# Editing a minibinder against a BLUF domain protein

Our target was a BLUF domain-containing protein from Erythrobacteraceae.

Target sequence: MPISRLLYTSSARLEPGPQTIDKQLCRLAGEAALLNEEAGITGVLVYVEEQFIQVLEGESAVVEEVFERICCDFRHAQIKLIDLIPVRQRMFARWHMARLCEGADPESMLDDDLKNIRYLLGVNARAAVERMYETLISYEDIDS

Starting binder: MRRRLRREEIEEIIEALKELEDEELEELIEDFYEYFIENGYSIENLNNPDADEDAYEILKEARREAWRRLIRKRRQ

Co-folded model of the target and the binder:
């Protein structure tokens, strides 16, 4: 069954306030994770510098359907589709939606790593996705 | 009270969205969004499917048209 990887960026439209922003990110990511598990979608959501960067992996028609829901979600503005390619295997197979958010680990290099990912989007989409995976692996098991 | 004419008017506006250039469509979407925020709507209200404003439906359909264009360009 063909797998596609979709990469997009958007401006985040969230109500202001640091605690309010964190709650909204958790809710958005939690809603996505539930729907993505049912749809067989995997990936990672990055929030940095008031922008979203997201990878979605799954069956091509389903990925497009999920992306439509995102495009109709007013928390995303100025959506830019960076890449939509067939892939032979998933890179983010373990996560129905991993989350990497600016400010989540202030004692680490996380914020700097996320800013570098955002910068790479404008230069090399493949490198940006690989950096998202590397960053996620570095910080993923912290919940333990 | 809602008028039936709003439904017909909404449909005409939605049809007209398809004629906008990409930049015009994006500008329209941003203008509607800014209007709602300036008039006290929260993001939660705009994402609530029970929202009962005609402009909400127009904004949602404008974003769907923008989505269709993004996907169409990739298929080409």
């Amino acid at each position: 069954m063909p797998i596609s990887r979709l990469l997009y960026t958007s401006s985040a439209r969230l109500e202001p306030g640091p605690q309010t922003i964190d709650k909204q990110l958790c809710r958005l990511a939690g809603e996505a994770a539930l729907l993505n598990e049912e749809a067989g979608i995997t990936g990672v959501l990055v929030y940095v510098e008031e922008q979203f960067i997201q990878v979605l992996e799954g069956e091509s028609a389903v990925v497009e359907e999920v992306f439509e829901r995102i495009c109709c979600d007013f928390r995303h503005a100025q959506i830019k589709l960076i890449d939509l390619i067939p892939v032979r295997q998933r890179m983010f197979a373990r996560w129905h939606m991993a989350r990497l958010c600016e400010g989540a680990d202030p004692e680490s290099m996380l914020d700097d790593d996320l800013k570098n990912i955002r910068y790479l989007l404008g230069v090399n989409a493949r490198a940006a996705v690989e950096r998202m995976y590397e960053t996620l692996i570095s910080y993923e098991d912290i919940d333990s | 009270m809602r008028r039936r004419l709003r439904r017909e008017e909404i449909e005409e506006i939605i049809e007209a969205l398809k004629e906008l250039e990409d930049e015009e469509l994006e500008e329209l979407i941003e203008d509607f969004y800014e209007y709602f925020i300036e008039n006290g709507y929260s993001i939660e209200n705009l994402n609530n499917p029970d929202a009962d404003e005609d402009a909400y439906e127009i904004l949602k359909e404008a974003r769907r048209e923008a989505w269709r264009r993004l996907i169409r360009k990739r298929r080409q």

Every structure and outcome here came from computation, and none was measured at the bench.

## Variant 1

We began with four binder edits: Glu26Gly, Ile43Leu, Arg64Tyr and Ile71Val. Glu26 had grazed target Gln78, and Ile43 had rested against target Arg13, Leu14, Glu15 and Arg75. Arg64 had paired with target Glu68 and touched Cys72, while Ile71 had met target Glu64 and Phe67.

Computed binding went down, so the starting binder remained the parent sequence, our best so far. The variant had no reliable placement on the target, leaving no new contacts to interpret.

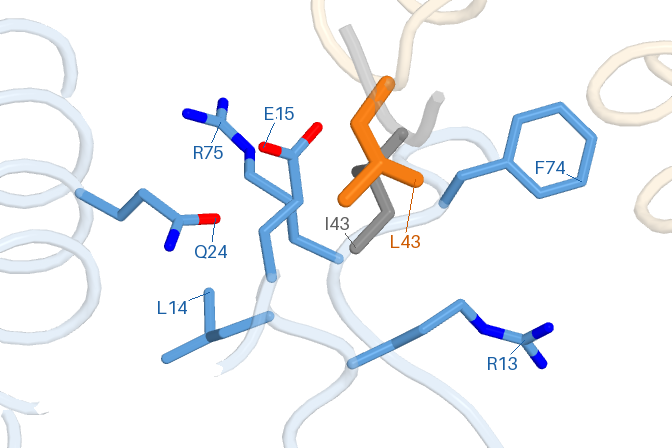
Ile43Leu near target Arg13, Leu14, Glu15 and Arg75, with the old side chain gray, the new one orange and target residues blue. Each close-up shows one of several predicted models, with close polar atoms joined by dashes; the text follows the consensus of the predictions, so the two can differ.

## Variant 2

Next came Tyr33Phe, Leu46Met and Arg74Ile. Tyr33 had leaned on target Arg13, and Leu46 on target Phe74. Binder Arg74, in helix 4, had hydrogen-bonded to the backbone of target Leu81 and Ile82.

By the model, this variant was more likely to bind, and it became the parent sequence. Phe33 kept Arg13 and joined Met46 on target Phe74, while Ile74 lay against target Leu81, Asp83 and Leu84. A nonpolar side chain plausibly suited those strand leucines, though we could not credit any one edit.

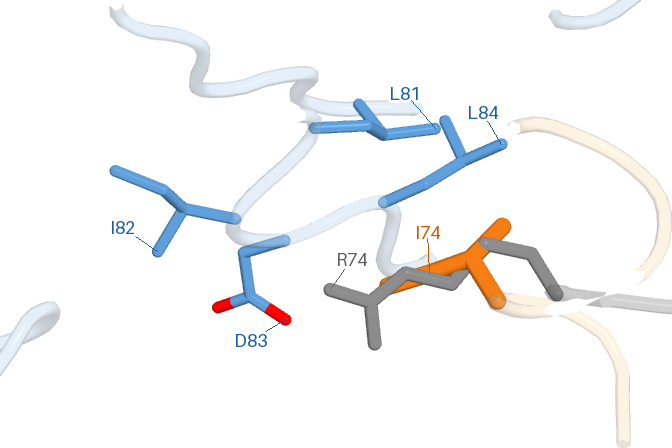
Arg74Ile beside target Leu81, Ile82, Asp83 and Leu84.

## Variant 3

Leu70Met changed a helix 4 residue that had nestled against target Phe67, Ile79 and Leu81.

Computed binding went up, and the edit was kept. Methionine held those partners and also reached target Lys80. Its longer, unbranched chain probably followed this largely nonpolar surface more closely.

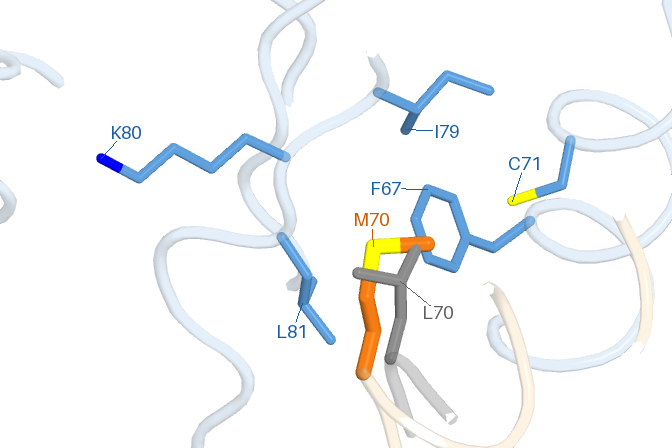
Leu70Met among target Phe67, Ile79, Lys80 and Leu81.

## Variant 4

What about Glu44Ile, in helix 3? The glutamate had formed a salt bridge with target Arg27.

The edit was predicted to be harmful and was dropped. Isoleucine found no lasting contact, so the binder had apparently given up a charge pair and received nothing in return.

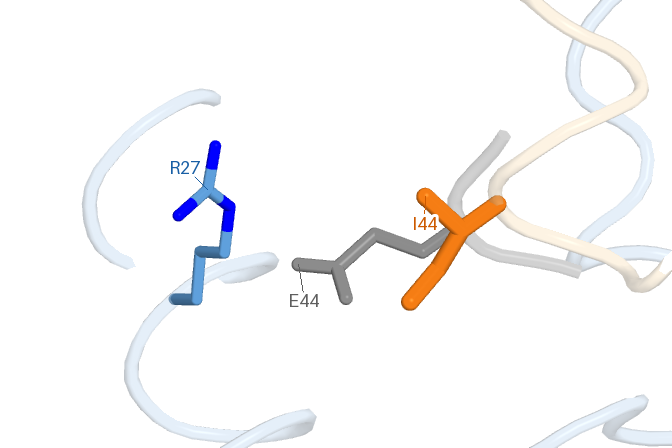
Glu44Ile with target Arg27.

## Variant 5

Back in helix 4, we had Trp67Phe. The binder's tryptophan had sat against a target helix, touching its Phe67, Glu68 and Cys71.

This edit was predicted to be helpful and entered the parent sequence. The new ring touched the same residues, so the contacts alone did not explain the gain. Perhaps the smaller ring fitted more comfortably between the helices.

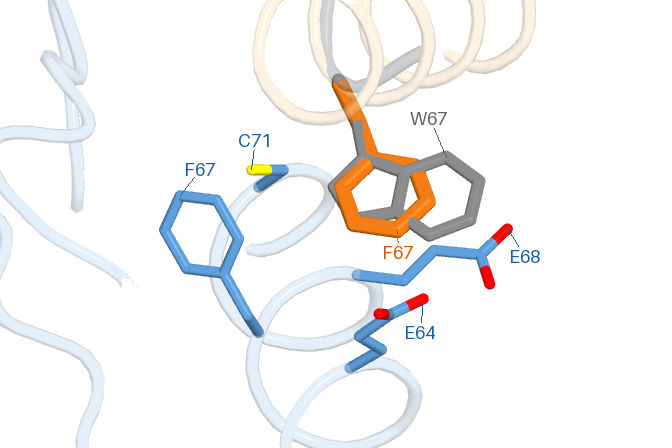
Binder Trp67Phe facing target Glu64, Phe67, Glu68 and Cys71.

## Variant 6

Glu30Arg reversed a charge in helix 2, where the glutamate had made a salt bridge with target Arg13.

The model rated this variant less likely to bind, and Glu30 stayed. Arg30 had no stable partner on the target. The likely cost was the lost attraction, possibly compounded by repulsion between the arginines.

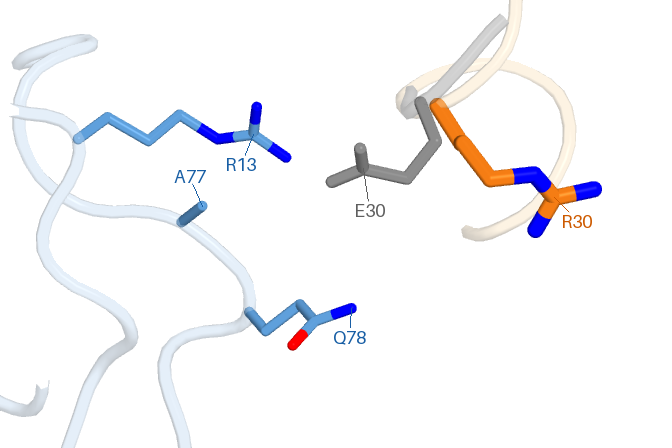
Glu30Arg near target Arg13, Ala77 and Gln78.

## Variant 7

Here the edits were Arg6Ala in a loop, Ile14Lys and Glu19Leu in helix 1, and Asn45Glu in helix 3. None of the original residues had consistently touched the target.

Computed binding rose, and all four were carried forward. The replacements made no regular contact either, so the interface offered no explanation. An effect on the binder's own fold was one possibility.

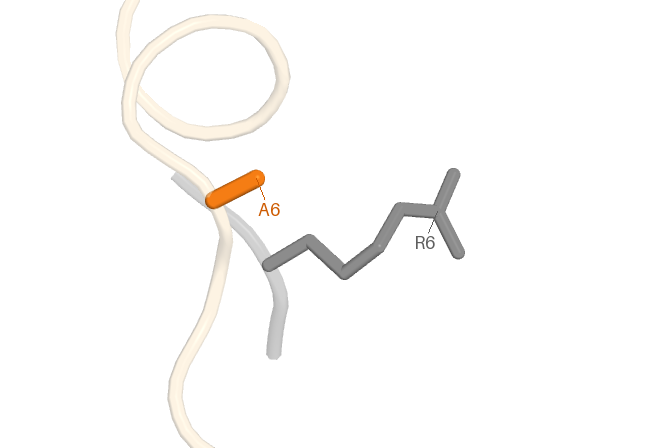
Arg6Ala, with the old binder overlaid on the new pose and no target residue near enough to draw.

## Variant 8

Then came Glu38Ser in helix 2, with Asp54Ser and Ala66Gln in helix 4. These positions had also lacked persistent target contacts.

Together they were predicted to be helpful, and they joined the parent sequence. The new side chains stayed out of the interface, but binder Arg63 gained contact with target Cys72. Helix 4 may have settled differently, although no individual edit could be tied to that.

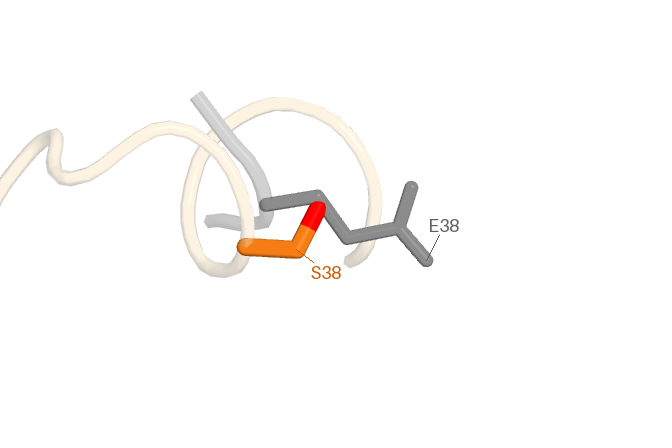
Glu38Ser, with no target residue within drawing range.

## Variant 9

This variant combined Glu44Ala, Arg64Tyr, Phe67Pro and Ile74Lys. By now Glu44 only brushed target Arg27, while Arg64 paired with target Glu68 and touched Cys72. Binder Phe67 covered target Glu64, Phe67, Glu68 and Cys71, and Ile74 met target Leu81, Asp83 and Leu84.

Computed binding fell sharply, and nothing was kept. Ala44 had no partner, and Tyr64 retained its neighbors without the salt bridge. Lys74 traded target Asp83 for a hydrogen bond to the Ile82 backbone. Pro67 lost target Glu64 and, lacking a backbone amide hydrogen, may have distorted helix 4, though it was only one suspect.

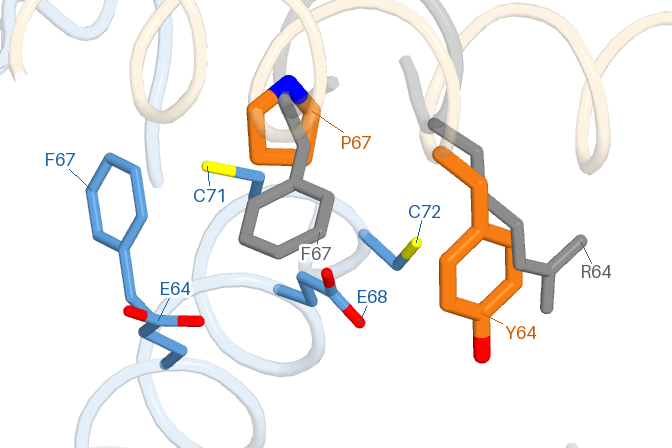
Phe67Pro and Arg64Tyr opposite target Glu64, Phe67, Glu68, Cys71 and Cys72.

## Variant 10

The next set was Ile43Met, Arg63Glu, Arg64Lys and Met70Gln. Ile43 had touched target Arg13, Phe74 and Arg75. Arg63 had hydrogen-bonded to the backbone of target Cys71, Asp73 and His76, and Arg64 had paired with target Glu68. Met70 had contacted target Phe67 and Ile79 through Leu81.

By the model, the result was far less likely to bind, and the parent sequence stood. Glu63 kept only target Cys72, Lys64 lost the salt bridge, and Met43 lost target Arg75. Gln70 bonded to the backbone of target Ile79 and Leu81 but left target Phe67. A charged glutamate cannot donate hydrogen bonds to backbone carbonyls as arginine does, which probably accounted for part of the loss.

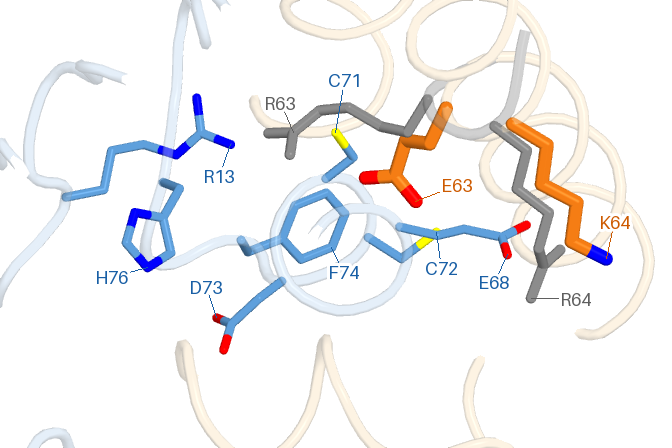
Arg63Glu and Arg64Lys near target Glu68, Cys71, Cys72, Asp73, Phe74 and His76.

## Variant 11

We moved on to Glu26Ile, Glu44Lys, Ile71Val and Ile74Met. The glutamates had skimmed target Gln78 and Arg27, respectively. Ile71 had rested on target Glu64, and Ile74 on target Leu81, Asp83 and Leu84.

The combination was predicted to be harmful and was set aside. Met74 kept the same partners, Val71 made only glancing contacts, and Ile26 and Lys44 held none. Looser packing by the shorter valine, or a positive charge near target Arg27, could have contributed.

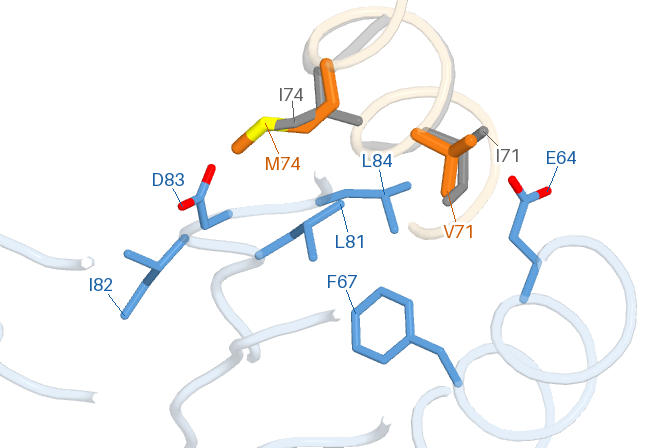
Ile74Met and Ile71Val alongside target Glu64, Leu81, Asp83 and Leu84.

## Variant 12

What about Phe33Glu, Ile71Pro and Ile74Leu? Phe33 had lain against target Arg13, Ile71 against target Glu64, and Ile74 along target Leu81, Asp83 and Leu84.

Computed binding dropped steeply, so the parent sequence was retained. Glu33 formed a salt bridge with target Arg13, but binder Glu30 lost its own, so one pairing merely replaced another. Pro71 and Leu74 scarcely reached the target strand. Proline may have disturbed this end of helix 4, though its effect was not isolated.

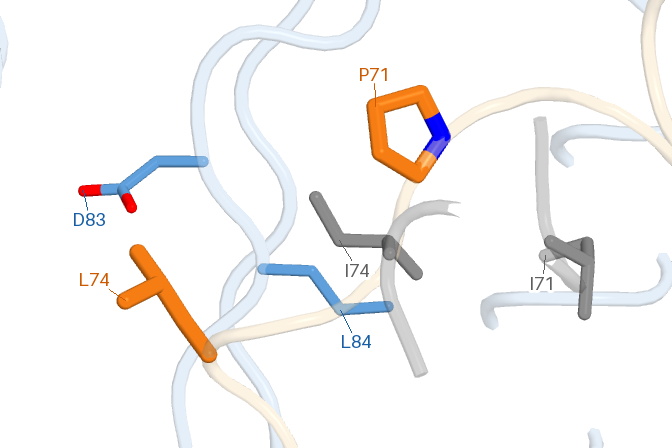
Ile74Leu and Ile71Pro near target Asp83 and Leu84, with the old binder overlaid on the new pose.

## Variant 13

Ile10Val, Glu21Ser, Phe36Leu and Tyr56Val were scattered across the binder. In the parent sequence, none of these positions had a regular target partner.

The model judged the variant more likely to bind, and all four edits were adopted. Only Val56 reached the target, grazing its Phe74. Binder Asn47 stopped packing against that residue, and Arg63 lost its bond to the backbone of target Asp73. These contacts did not account for the improvement.

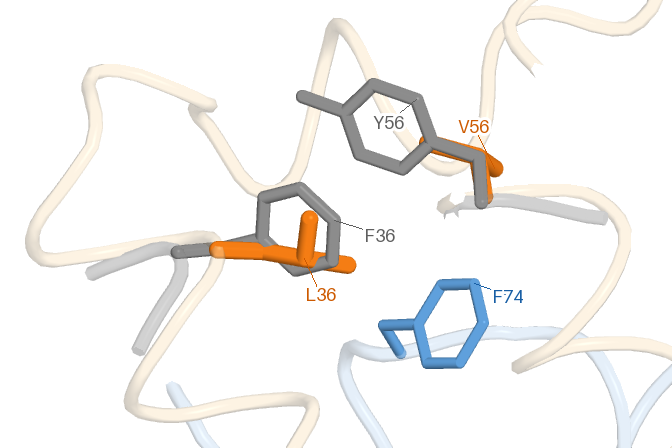
Tyr56Val and Phe36Leu with target Phe74.

## Variant 14

Next were Glu26Asp, Glu30Arg and Ile43Glu. Glu26 had lightly touched target Gln78, which was now also the hydrogen-bond partner of Glu30. Ile43 had sat against target Phe74 and Arg75.

Computed binding went down, and the edits were discarded. Asp26 and Arg30 held no contacts, and Glu43 only brushed target Arg75. Arginine at binder position 30 had already been unfavorable alone, and a carboxylate probably suited the ring of target Phe74 less well than isoleucine had.

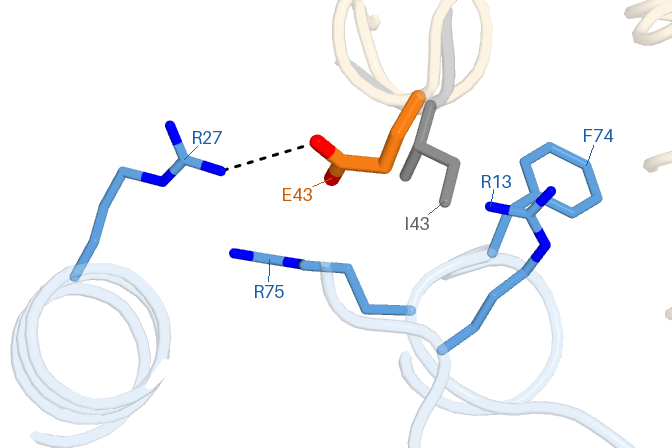
Ile43Glu near target Arg13, Arg27, Phe74 and Arg75.

## Variant 15

Glu26Gln, Glu34Arg, Phe67Leu and Ile71Arg came together. Glu26 had grazed target Gln78, and Glu34 had lacked a partner. Binder Phe67 had spanned target Glu64, Phe67, Glu68 and Cys71, with Ile71 also on Glu64.

This set was predicted to be very harmful and went no further. Gln26 and Arg34 changed little at the interface. Arg71 gained a salt bridge and a backbone hydrogen bond with target Glu64, while Leu67 lost touch with that residue. One reading was that new polar bonds could not make up for the missing aromatic ring.

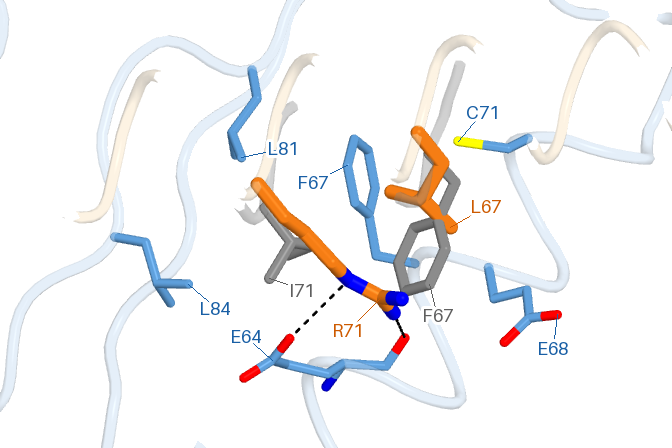
Phe67Leu and Ile71Arg facing target Glu64, Phe67, Glu68 and Cys71.

## Variant 16

Met46Leu restored a starting residue in helix 3, where methionine had rested on target Phe74.

Computed binding was essentially unchanged, and the parent sequence kept Met46. Leucine touched the same residue, suggesting that either nonpolar chain would serve, and that the gain in variant 2 owed more to its other edits.

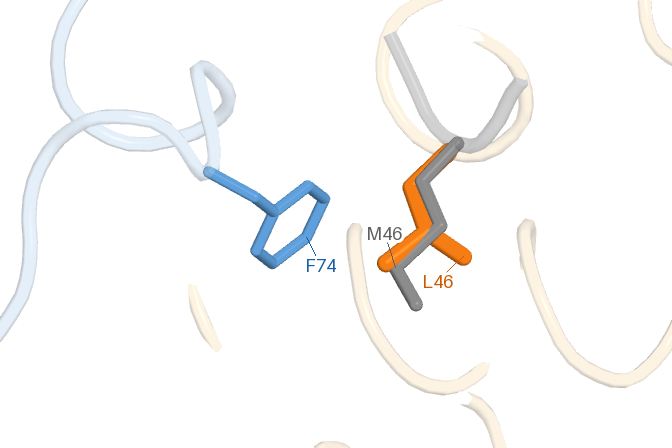
Met46Leu beside target Phe74.

## What the predictions favored

The best design was variant 13, with a confidently modelled interface and computed binding far above the start. It carried the edits of variants 2, 3, 5, 7, 8 and 13.

Final binder: MRRRLAREEVEEIKEALKLLSDEELEELIEDFFEYLISNGYSIEEMNNPDADESAVEILKEARREQFRRMIRKIRQ

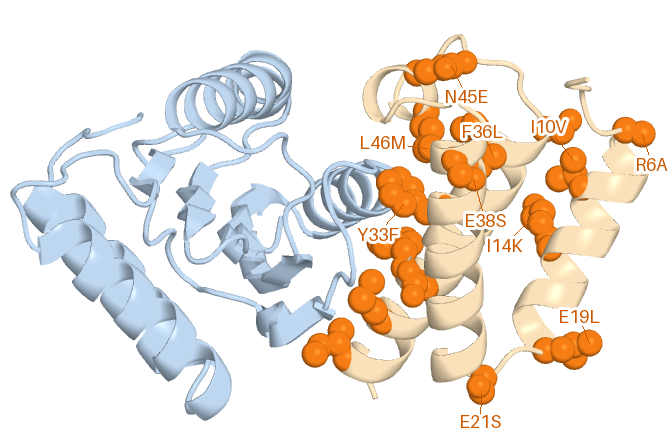
The final complex, with the target pale blue, the binder pale orange and side chains that differ from the start as orange spheres.

So what did this target want? Along binder helix 4, the predictions favored nonpolar packing: phenylalanine at 67 against the target helix and methionine at 70 reaching toward the strand, each supported by a single edit. Grouped edits also pointed to isoleucines at 71 and 74, Arg63 bonding to the target backbone, and Arg64 pairing with target Glu68.

Around target Phe74, the favored design gathered nonpolar Phe33, Ile43, Leu59 and Met46, with leucine about as good at 46. Binder Asn47 bonded to target Asp73, Lys60 lay on target Cys72 and Phe74, and binder Arg75 paired with target Glu64, although these, like Leu59, were never varied. At the edges, the model preferred glutamates at 30, near target Arg13 and Gln78, and at 44, near target Arg27.

The predictions argued against arginine at binder position 30 and isoleucine at 44. With less certainty, because the edits came in groups, they also disfavored proline in helix 4, acidic residues at 43 or 63, and trading nonpolar packing for new polar bonds.